Scientist: The target is an FAD binding domain-containing protein from Acinetobacter bohemicus: MKNNVLVVGAGPTGLVLALWLSKQGIPVRIIDKNTESSQSSRALSIHPRTLELYQQMDLAEEVIQTGYPNVQLNLWALGKKRGVLKLIEQGKTLTPYPFMLIYPQDQHERLLMRHLEKFGVHVERSSELLSFTHHAEHICAEIRTLQGVEHYSVRFLAACDGGKSPIRHLLRLKFSGG

The starting binder is an antibody Fv, numbered sequentially along each chain: VH: QVQLQQSGAELVKPGASVKLSCKASGYIFTNYTMYWVKQRPGQGLEWIGEIQPFDDDTNFNEKFKSKATLTVDKSSSTAYMQLSSLTSEDSAVYYCTRRASDDYWGQGTLVTVSA VL: DIQMTQSPASLSVSVGETVTITCRASENVFSYLAWYQQKQGKSPQLLVYAADKLGDGVPSRFSGSGSGTQYSLKINSLQSEDFGSYYCQHSFGLTDTFGGGTKLEIK

Co-folded model of the target and the binder:
Amino acid sequence: MKNNVLVVGAGPTGLVLALWLSKQGIPVRIIDKNTESSQSSRALSIHPRTLELYQQMDLAEEVIQTGYPNVQLNLWALGKKRGVLKLIEQGKTLTPYPFMLIYPQDQHERLLMRHLEKFGVHVERSSELLSFTHHAEHICAEIRTLQGVEHYSVRFLAACDGGKSPIRHLLRLKFSGG
Amino acid sequence: QVQLQQSGAELVKPGASVKLSCKASGYIFTNYTMYWVKQRPGQGLEWIGEIQPFDDDTNFNEKFKSKATLTVDKSSSTAYMQLSSLTSEDSAVYYCTRRASDDYWGQGTLVTVSA
Amino acid sequence: DIQMTQSPASLSVSVGETVTITCRASENVFSYLAWYQQKQGKSPQLLVYAADKLGDGVPSRFSGSGSGTQYSLKINSLQSEDFGSYYCQHSFGLTDTFGGGTKLEIK
Repeated sequence: MKNNVLVVGAGPTGLVLALWLSKQGIPVRIIDKNTESSQSSRALSIHPRTLELYQQMDLAEEVIQTGYPNVQLNLWALGKKRGVLKLIEQGKTLTPYPFMLIYPQDQHERLLMRHLEKFGVHVERSSELLSFTHHAEHICAEIRTLQGVEHYSVRFLAACDGGKSPIRHLLRLKFSGG
Repeated sequence: QVQLQQSGAELVKPGASVKLSCKASGYIFTNYTMYWVKQRPGQGLEWIGEIQPFDDDTNFNEKFKSKATLTVDKSSSTAYMQLSSLTSEDSAVYYCTRRASDDYWGQGTLVTVSA
Repeated sequence: DIQMTQSPASLSVSVGETVTITCRASENVFSYLAWYQQKQGKSPQLLVYAADKLGDGVPSRFSGSGSGTQYSLKINSLQSEDFGSYYCQHSFGLTDTFGGGTKLEIK
């Protein structure tokens, strides 16, 4: 597999990346060291620009239908309450989504995982990236799983496990490979 | 090695309820959505609904929302479907299934509703 | 609700022939489309997922294609073990719907 990707971290960022890659036909594995997905009902604020990405991924209608539009907050945050409404009414908005969408994080991750499942990808829980080594044409990743330590060859590795990741501390890589 | 073992055939009376089980083995139960499918004799497949064992989140075919209740027991890796207020139209084989790039189906449970 | 219209409802063919089964969705399902085979008295088995990806262990004589509202399953050089029933299923959004099925019979 020439262009396979290992996504490390199954928060919203990792899930979105994995789904985008899967919809493009790129082989992907996504791992997360935690035993479970987030139990947090902490609300995400999904920005209009993220909703535009979701439109390209065929997610926007479902995400908007199952989330909570915060039109009042969006108008205040943009600082142009009357201007934004006027552009929408005249069909001349710069974005089709001139609002912030409020979405509980646990529910959003489940939505994304449900979509991934339909493309043959599932999050591998209890799976921790221990190390990785660059080679000329690939990355060799060492992954601790419930079945033991696995060595896995990938073309690209994406670090999506947060800002305090040991990966960033050790090697400072987000994407690696050709 | 992945197996979905369903409970045995049921013969029940109209108006009663029945609870079907689907015991999973060979994989991490909470990582996969469990789906339930109905097939009446000589008929096609109907999706009933799904449950995520991780958090008990469910989605249903509107036709089955008042008919079926889906639950899981994480400690035994078992999914359950309860069918209520049974009628002859509920006589069918019921499957549980787990899907990814491969799929696994239970062997089916025959429910016969007979006066 | 997204309706799935599968055709033909039945087909009588000989071993070695090539067959095409079609599924039409009432709305775009964005390649969230699977094909299943069910032999008499058996559980269904996945053939194709995500419109055109073969399930594990599925022979290469099977192929899926399509996008939007129109999808097809093609069986090249039909084998005797391919007789049975075939179903499409969309899984876009929060609900799923199976097509009505196609019974593939030996001529």

What is the site like?

Colleague: It centers on a charged helix running from target R110 to F119 and the loop after it, through R125. Target S22, K23, D58, E62 and the N34 to S37 loop flank it. Every structure and binding outcome here is computed, not measured. Each candidate is compared with the incumbent, the best design so far.

Scientist: VH Y35 hydrogen-bonds to target E117 and K118. Does Y to F at position 35 tend to improve or spoil predicted binding?

Colleague: It tends to spoil it badly, leaving no reliable pose. Only the hydroxyl is removed, so its hydrogen bonds are probably essential.

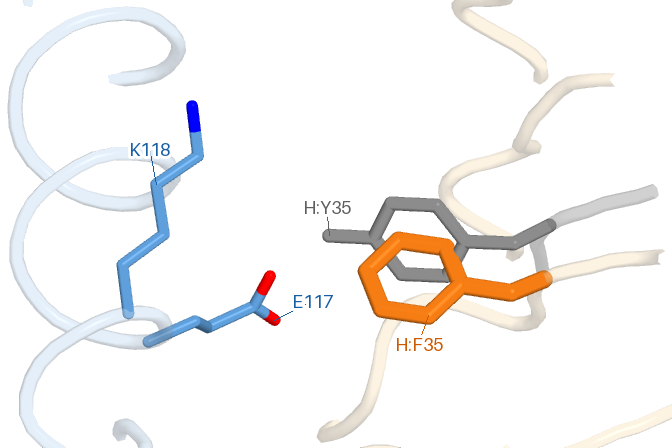
VH Y to F at position 35 beside target E117 and K118, with the old side chain gray, the new one orange and target residues blue. Throughout, dashed lines are the polar contacts of just the one model drawn; a bond that most other predictions lack is treated as absent in the text.

Scientist: VH Y32 lies against target H122 and hydrogen-bonds to it. VL Y32 hydrogen-bonds to target K23 and H115 and contacts K118 and F119. Is a candidate with Y to L at VH position 32 and Y to A at VL position 32 worth pursuing?

Colleague: No, it is predicted to bind far worse, with no trustworthy structure. Both mutations remove a ring and a hydroxyl, and either could be responsible.

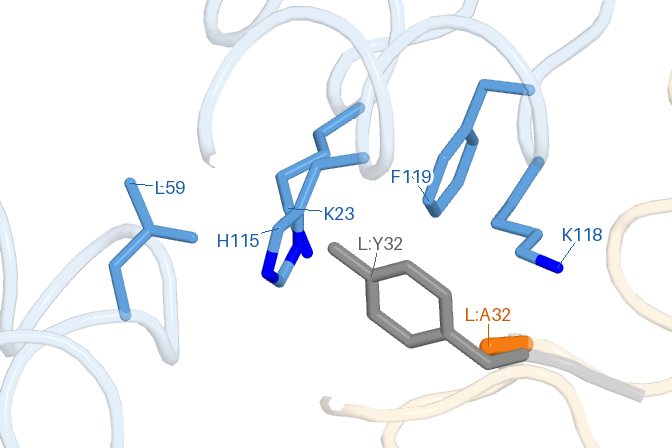
VL Y to A at position 32, overlaid on the earlier pose, with target K23, H115, K118 and F119.

Scientist: VH T33 hydrogen-bonds to target E117, and VH F54 rests against target E36, S37 and Q39. Is predicted binding preserved, improved or reduced after T to K at position 33 and F to S at position 54?

Colleague: Greatly reduced, and the complex becomes uncertain. Lysine may be too long for threonine's place, while serine gives up the ring's contact surface. Their effects can't be separated.

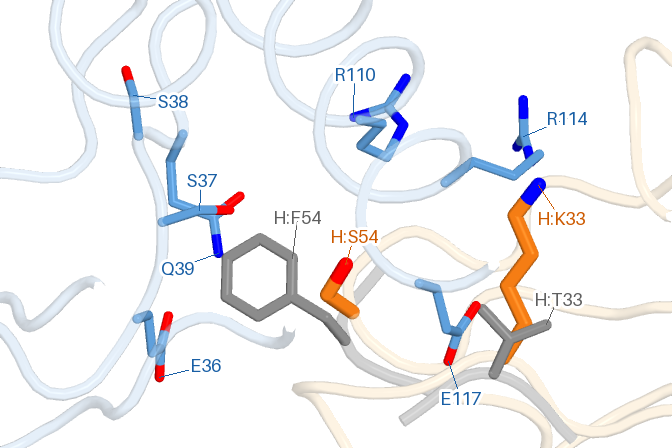
VH T to K at position 33 and F to S at position 54, overlaid on the earlier pose, with target E36 to Q39, R110 and E117.

Scientist: VH R99 sits near the like charge of target K118. Take R to W at VH position 99, F to Y at VH position 54 by the target's E36 loop, and Y to F at VL position 32 by target K23 and H115. How would you classify the predicted effect on binding?

Colleague: Sharply decreased, without a dependable pose. Any relief of repulsion might be outweighed by tryptophan's bulk, the added hydroxyl or the deleted one.

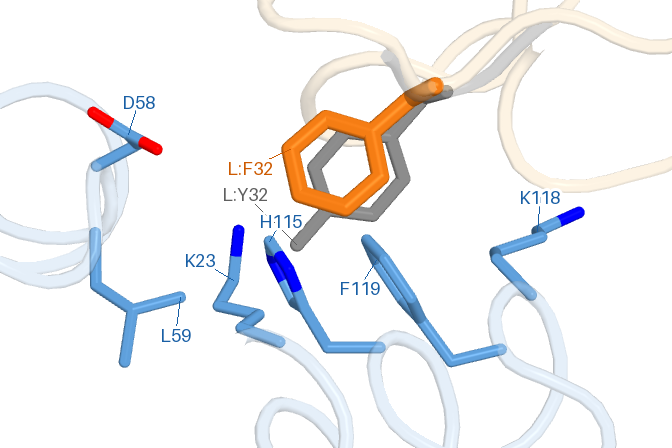
VL Y to F at position 32, overlaid on the earlier pose, with target K23, D58, H115 and K118.

Scientist: VH Q52 contacts target R110. Does Q to Y at position 52 help or hurt in the predictions?

Colleague: It helps greatly, and this becomes the incumbent. The ring meets target M113 and the hydroxyl hydrogen-bonds to target R125, plausibly tying helix and loop into one grip. VH N31 also gains contact with target E124 and a hydrogen bond to the R125 backbone, although VH Y35 loses its bond to E117.

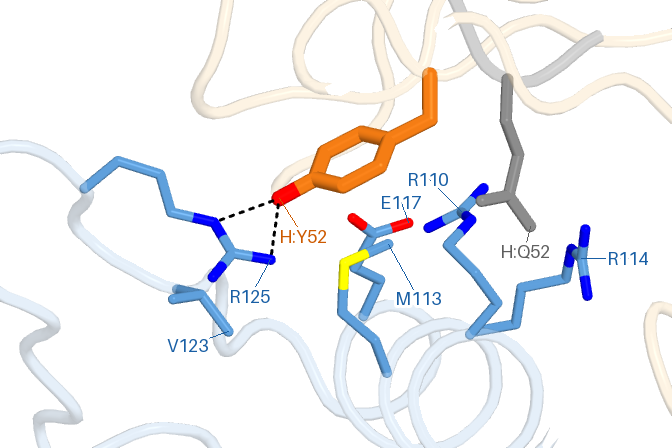
VH Q to Y at position 52 with target R110, M113, E117 and R125.

Scientist: VH F54 now covers target T35 to S37 and R125. Is F to L at position 54 worth pursuing?

Colleague: Not for binding, which is predicted to stay about the same, so phenylalanine remains. Leucine only grazes target S37, and VH N31 and Y52 lose their hydrogen bonds to R125. The contacts don't explain why that costs so little.

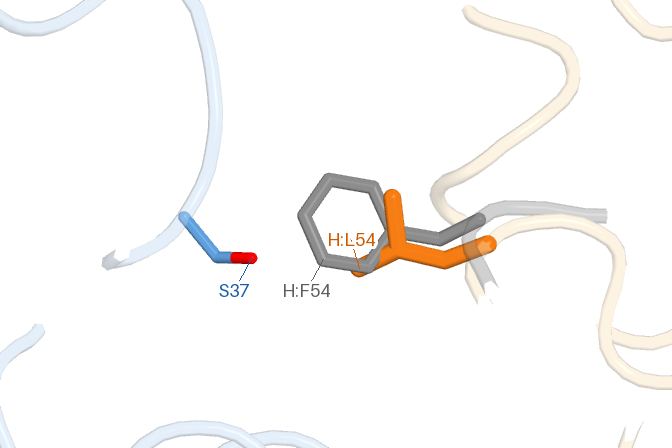
VH F to L at position 54 near target S37, with the old binder overlaid on the new pose.

Scientist: VL S91 touches target K118. What happens to predicted binding after S to L at position 91?

Colleague: It is preserved, and the incumbent stands. Leucine touches the same lysine, so the extra bulk seems tolerated without adding much.

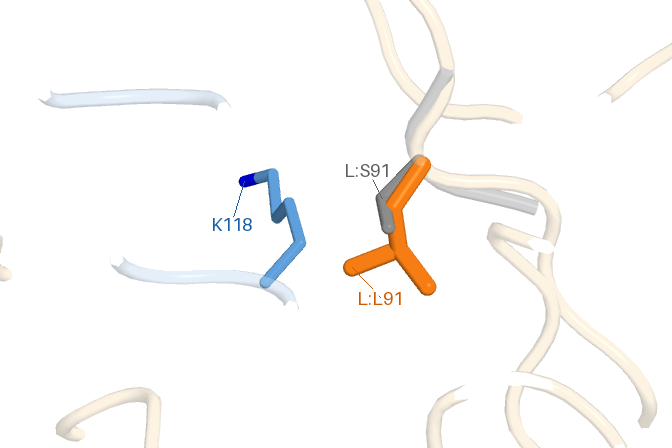
VL S to L at position 91 beside target K118.

Scientist: VH N31 contacts target H122, E124 and the R125 backbone, VH Y52 bridges M113 and R125, and VH N59 brushes R114. Classify the predicted effect of N to R at position 31, Y to L at position 52 and N to W at position 59.

Colleague: Binding is heavily decreased, with no credible pose. Leucine cannot make tyrosine's hydrogen bond, and arginine brings positive charge near target R125, but no single cause is isolated.

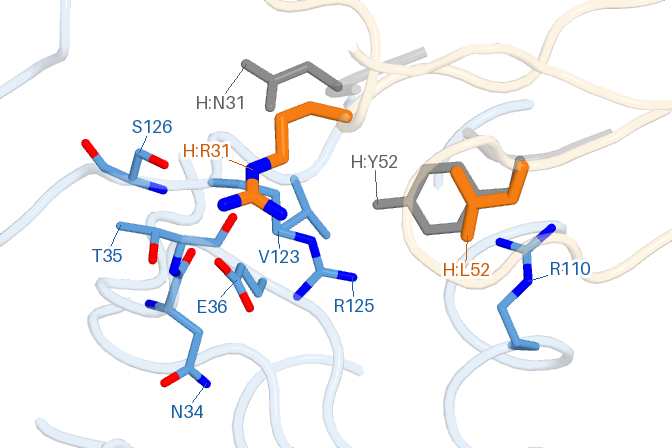
VH N to R at position 31 and Y to L at position 52, overlaid on the earlier pose, with target N34 to E36, R110 and R125.

Scientist: VH D57 forms salt bridges with target R110 and R114. Combine D to E at VH position 57 with F to Y at VH position 54, against the T35 loop, and Y to F at VL position 32, against H115. Does that improve or spoil predicted binding?

Colleague: It spoils it severely, and no convincing complex emerges. Each mutation looks conservative, yet each alters reach or hydrogen bonding. The latter two also appear together in an earlier poor candidate, so glutamate need not be at fault.

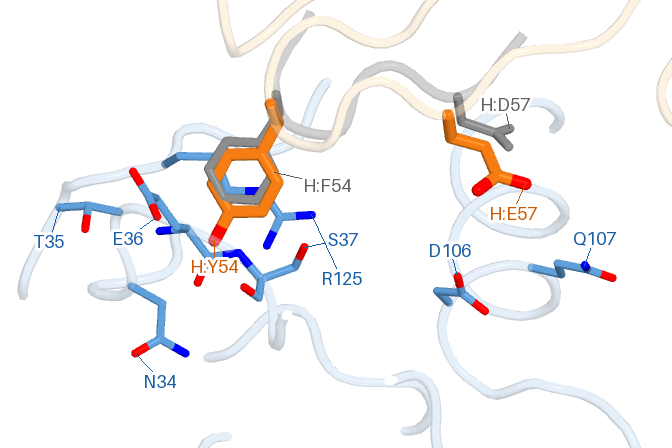
VH F to Y at position 54 and D to E at position 57, with target N34 to S37, Q107 and R125.

Scientist: VH Y32 holds target H122, VL F30 touches D58, and VL A50 touches F119. Is it worth pursuing Y to D at VH position 32, F to K at VL position 30 and A to G at VL position 50?

Colleague: No, predicted binding is much worse and the pose is unresolved. Lysine could in principle pair with target D58, but losing two rings and a methyl group may cost too much packing.

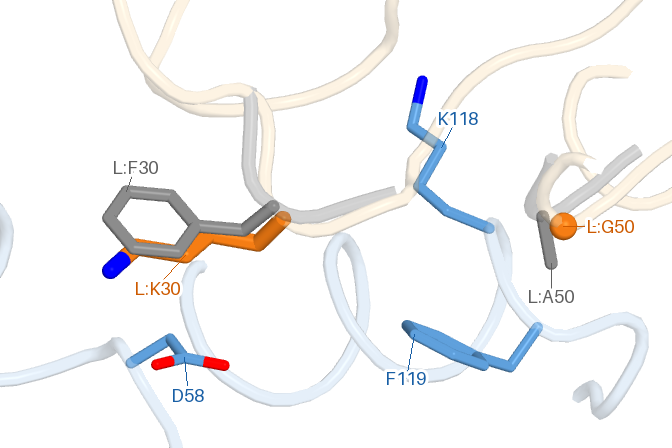
VL F to K at position 30 and A to G at position 50, overlaid on the earlier pose, with target D58, K118 and F119.

Scientist: Back to VH Y52, between target M113 and R125. Is predicted binding preserved, improved or reduced by Y to I at position 52 alone?

Colleague: Strongly reduced, with no reliable placement. Hydrophobicity alone seems insufficient: isoleucine branches near the backbone and lacks tyrosine's reach, flat ring and hydroxyl.

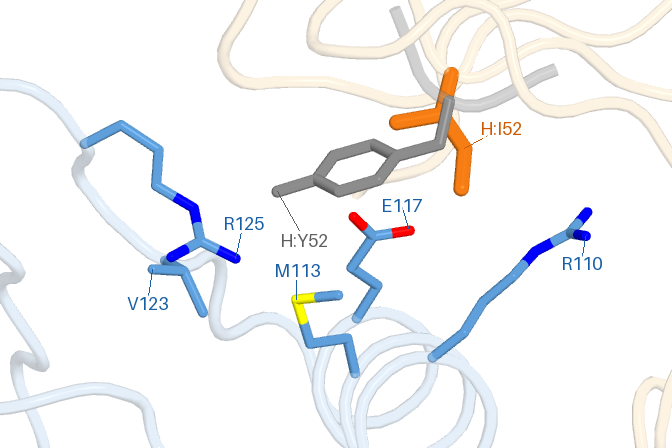
VH Y to I at position 52 with target R110, M113 and R125.

Scientist: VL Y32 hydrogen-bonds to target K23 and H115 and lies against K118 and F119. How would you classify Y to F at position 32 by itself?

Colleague: Predicted binding is greatly decreased. The ring still touches target H115 and now meets E62, but its hydrogen bonds and its K118 and F119 contacts disappear. New contacts elsewhere don't compensate. The hydroxyl probably anchors the ring, and its loss could account for both earlier candidates carrying this mutation.

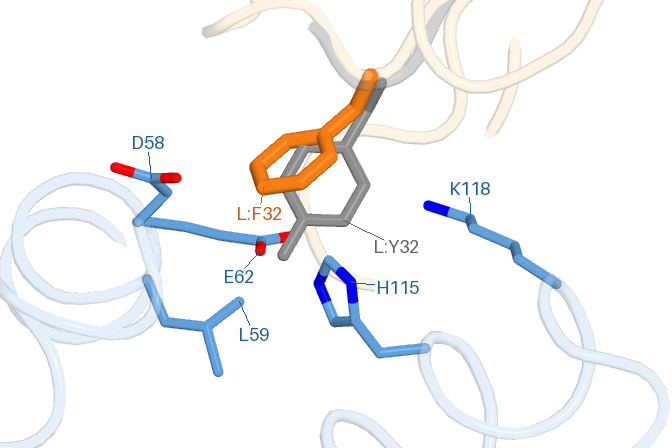
VL Y to F at position 32 with target E62, H115 and K118, the old binder overlaid on the new pose.

Scientist: VH N31 bonds to the target R125 backbone, VH D57 pairs with R110 and R114, and VL F92 touches H115. Do N to D at VH position 31, D to S at VH position 57 and F to Y at VL position 92 tend to improve or spoil predicted binding?

Colleague: They tend to improve it, giving a new incumbent. VH D31 keeps the backbone bond and lies against target R125, where negative charge may help. VH S57 hydrogen-bonds to R110, while the salt bridges from VH positions 55 and 57 go. VL Y92 keeps H115 and adds a hydrogen bond to the D58 backbone. The credit belongs to the set.

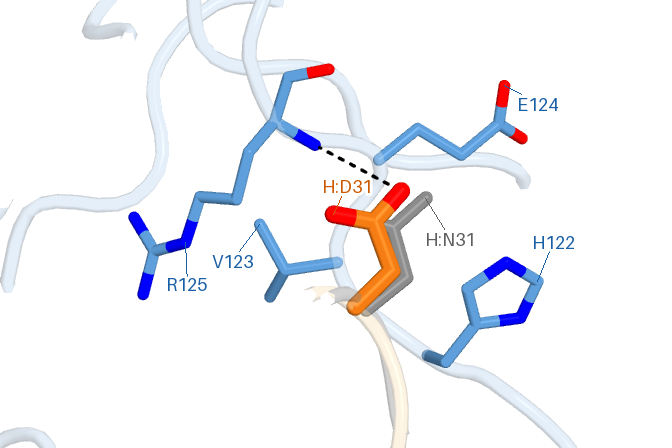
VH N to D at position 31 beside target H122 to R125.

Scientist: VH Y32 still holds target H122, and VH F54 covers T35 to S37 and R125. Is Y to D at position 32 with F to Q at position 54 worth pursuing?

Colleague: No, it is predicted to bind far worse, with no settled pose. Both rings give way to smaller polar groups, probably sacrificing packing. Every candidate replacing VH Y32 so far fares badly, though always alongside other mutations.

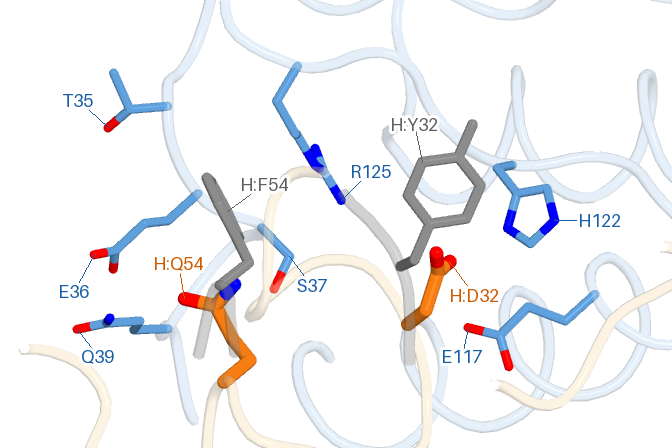
VH Y to D at position 32 and F to Q at position 54, with target T35 to S37, H122 and R125.

Scientist: VH R99 remains near target K118, and VL K53 skims target S22, G25 and F119. How does predicted binding respond to R to F at VH position 99 and K to R at VL position 53?

Colleague: It is improved, and this candidate takes over. VH F99 lies against target E117 and K118, plausibly exchanging repulsion for contact with their carbon chains. VL R53 hydrogen-bonds to the S22 backbone. Either or both could drive the gain.

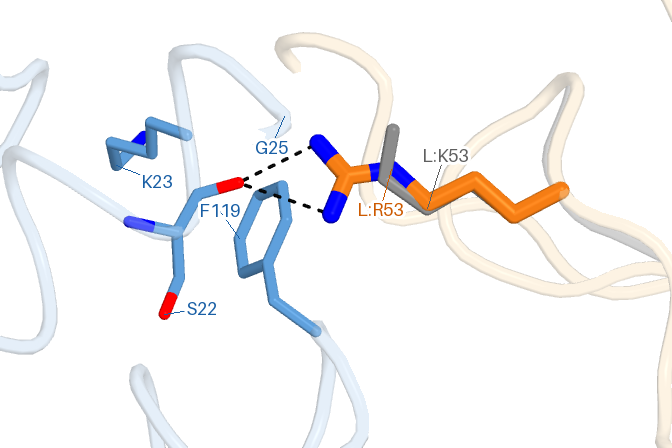
VL K to R at position 53 with target S22, K23, G25 and F119.

Scientist: VH N59 lightly touches target R114, and the VL G93 backbone hydrogen-bonds to it. Classify the predicted effect of N to G at VH position 59 and G to P at VL position 93.

Colleague: Binding is essentially unchanged, so neither is kept. VH G59 makes no lasting contact, and VL P93 meets target E62. The neighboring VL L94 backbone takes over the bond to R114, which may explain the even trade.

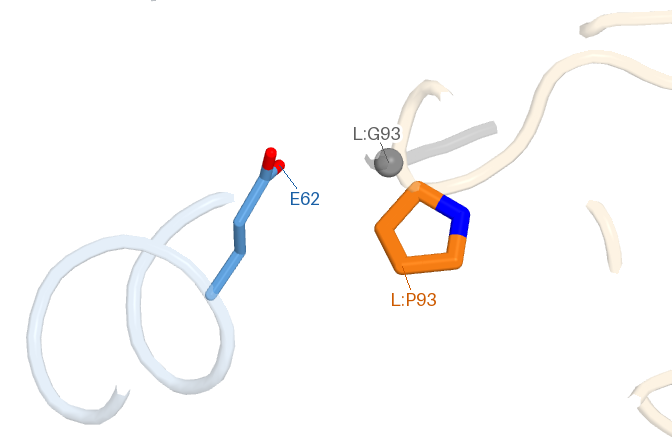
VL G to P at position 93 beside target E62.

Scientist: Which design comes out best?

Colleague: The last incumbent, with VH D31, Y52, S57 and F99 and VL R53 and Y92. Its modeled interface is confident, and its predicted binding is far better than the start's: VH: QVQLQQSGAELVKPGASVKLSCKASGYIFTDYTMYWVKQRPGQGLEWIGEIYPFDDSTNFNEKFKSKATLTVDKSSSTAYMQLSSLTSEDSAVYYCTRFASDDYWGQGTLVTVSA VL: DIQMTQSPASLSVSVGETVTITCRASENVFSYLAWYQQKQGKSPQLLVYAADRLGDGVPSRFSGSGSGTQYSLKINSLQSEDFGSYYCQHSYGLTDTFGGGTKLEIK

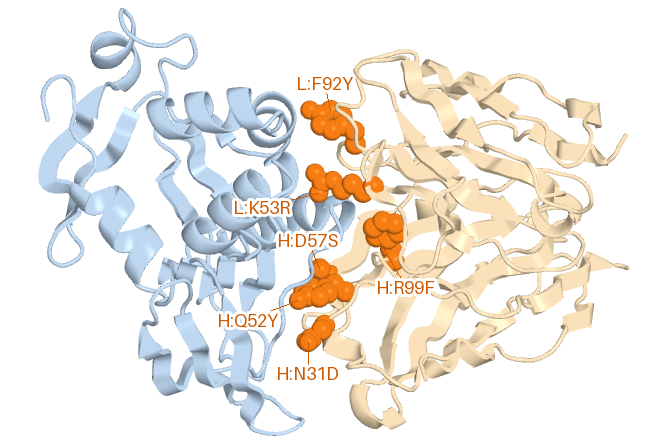
The final complex, with the target pale blue, the binder pale orange and side chains that differ from the start as orange spheres.

Scientist: So what does this target want from a binder?

Colleague: The predictions favor tyrosines that combine packing with hydrogen bonds. Single mutations support VH Y35 at target E117 and K118, VH Y52 at M113 and R125, and VL Y32 at K23 and H115. Combined mutations suggest, less firmly, keeping VH Y32 at H122 and VH T33 at E117.

Around that core, they favor VH D31 by target R125, VH S57 by R110, VL Y92 by D58, VL R53 by S22, and VH F99 in place of a positive charge by K118, each supported only as part of a set. VH position 54 accepts phenylalanine or leucine, and VL position 91 serine or leucine. Above all, they argue against removing the hydroxyl from VH Y35 or VL Y32, or replacing VH Y52 with a branched aliphatic side chain.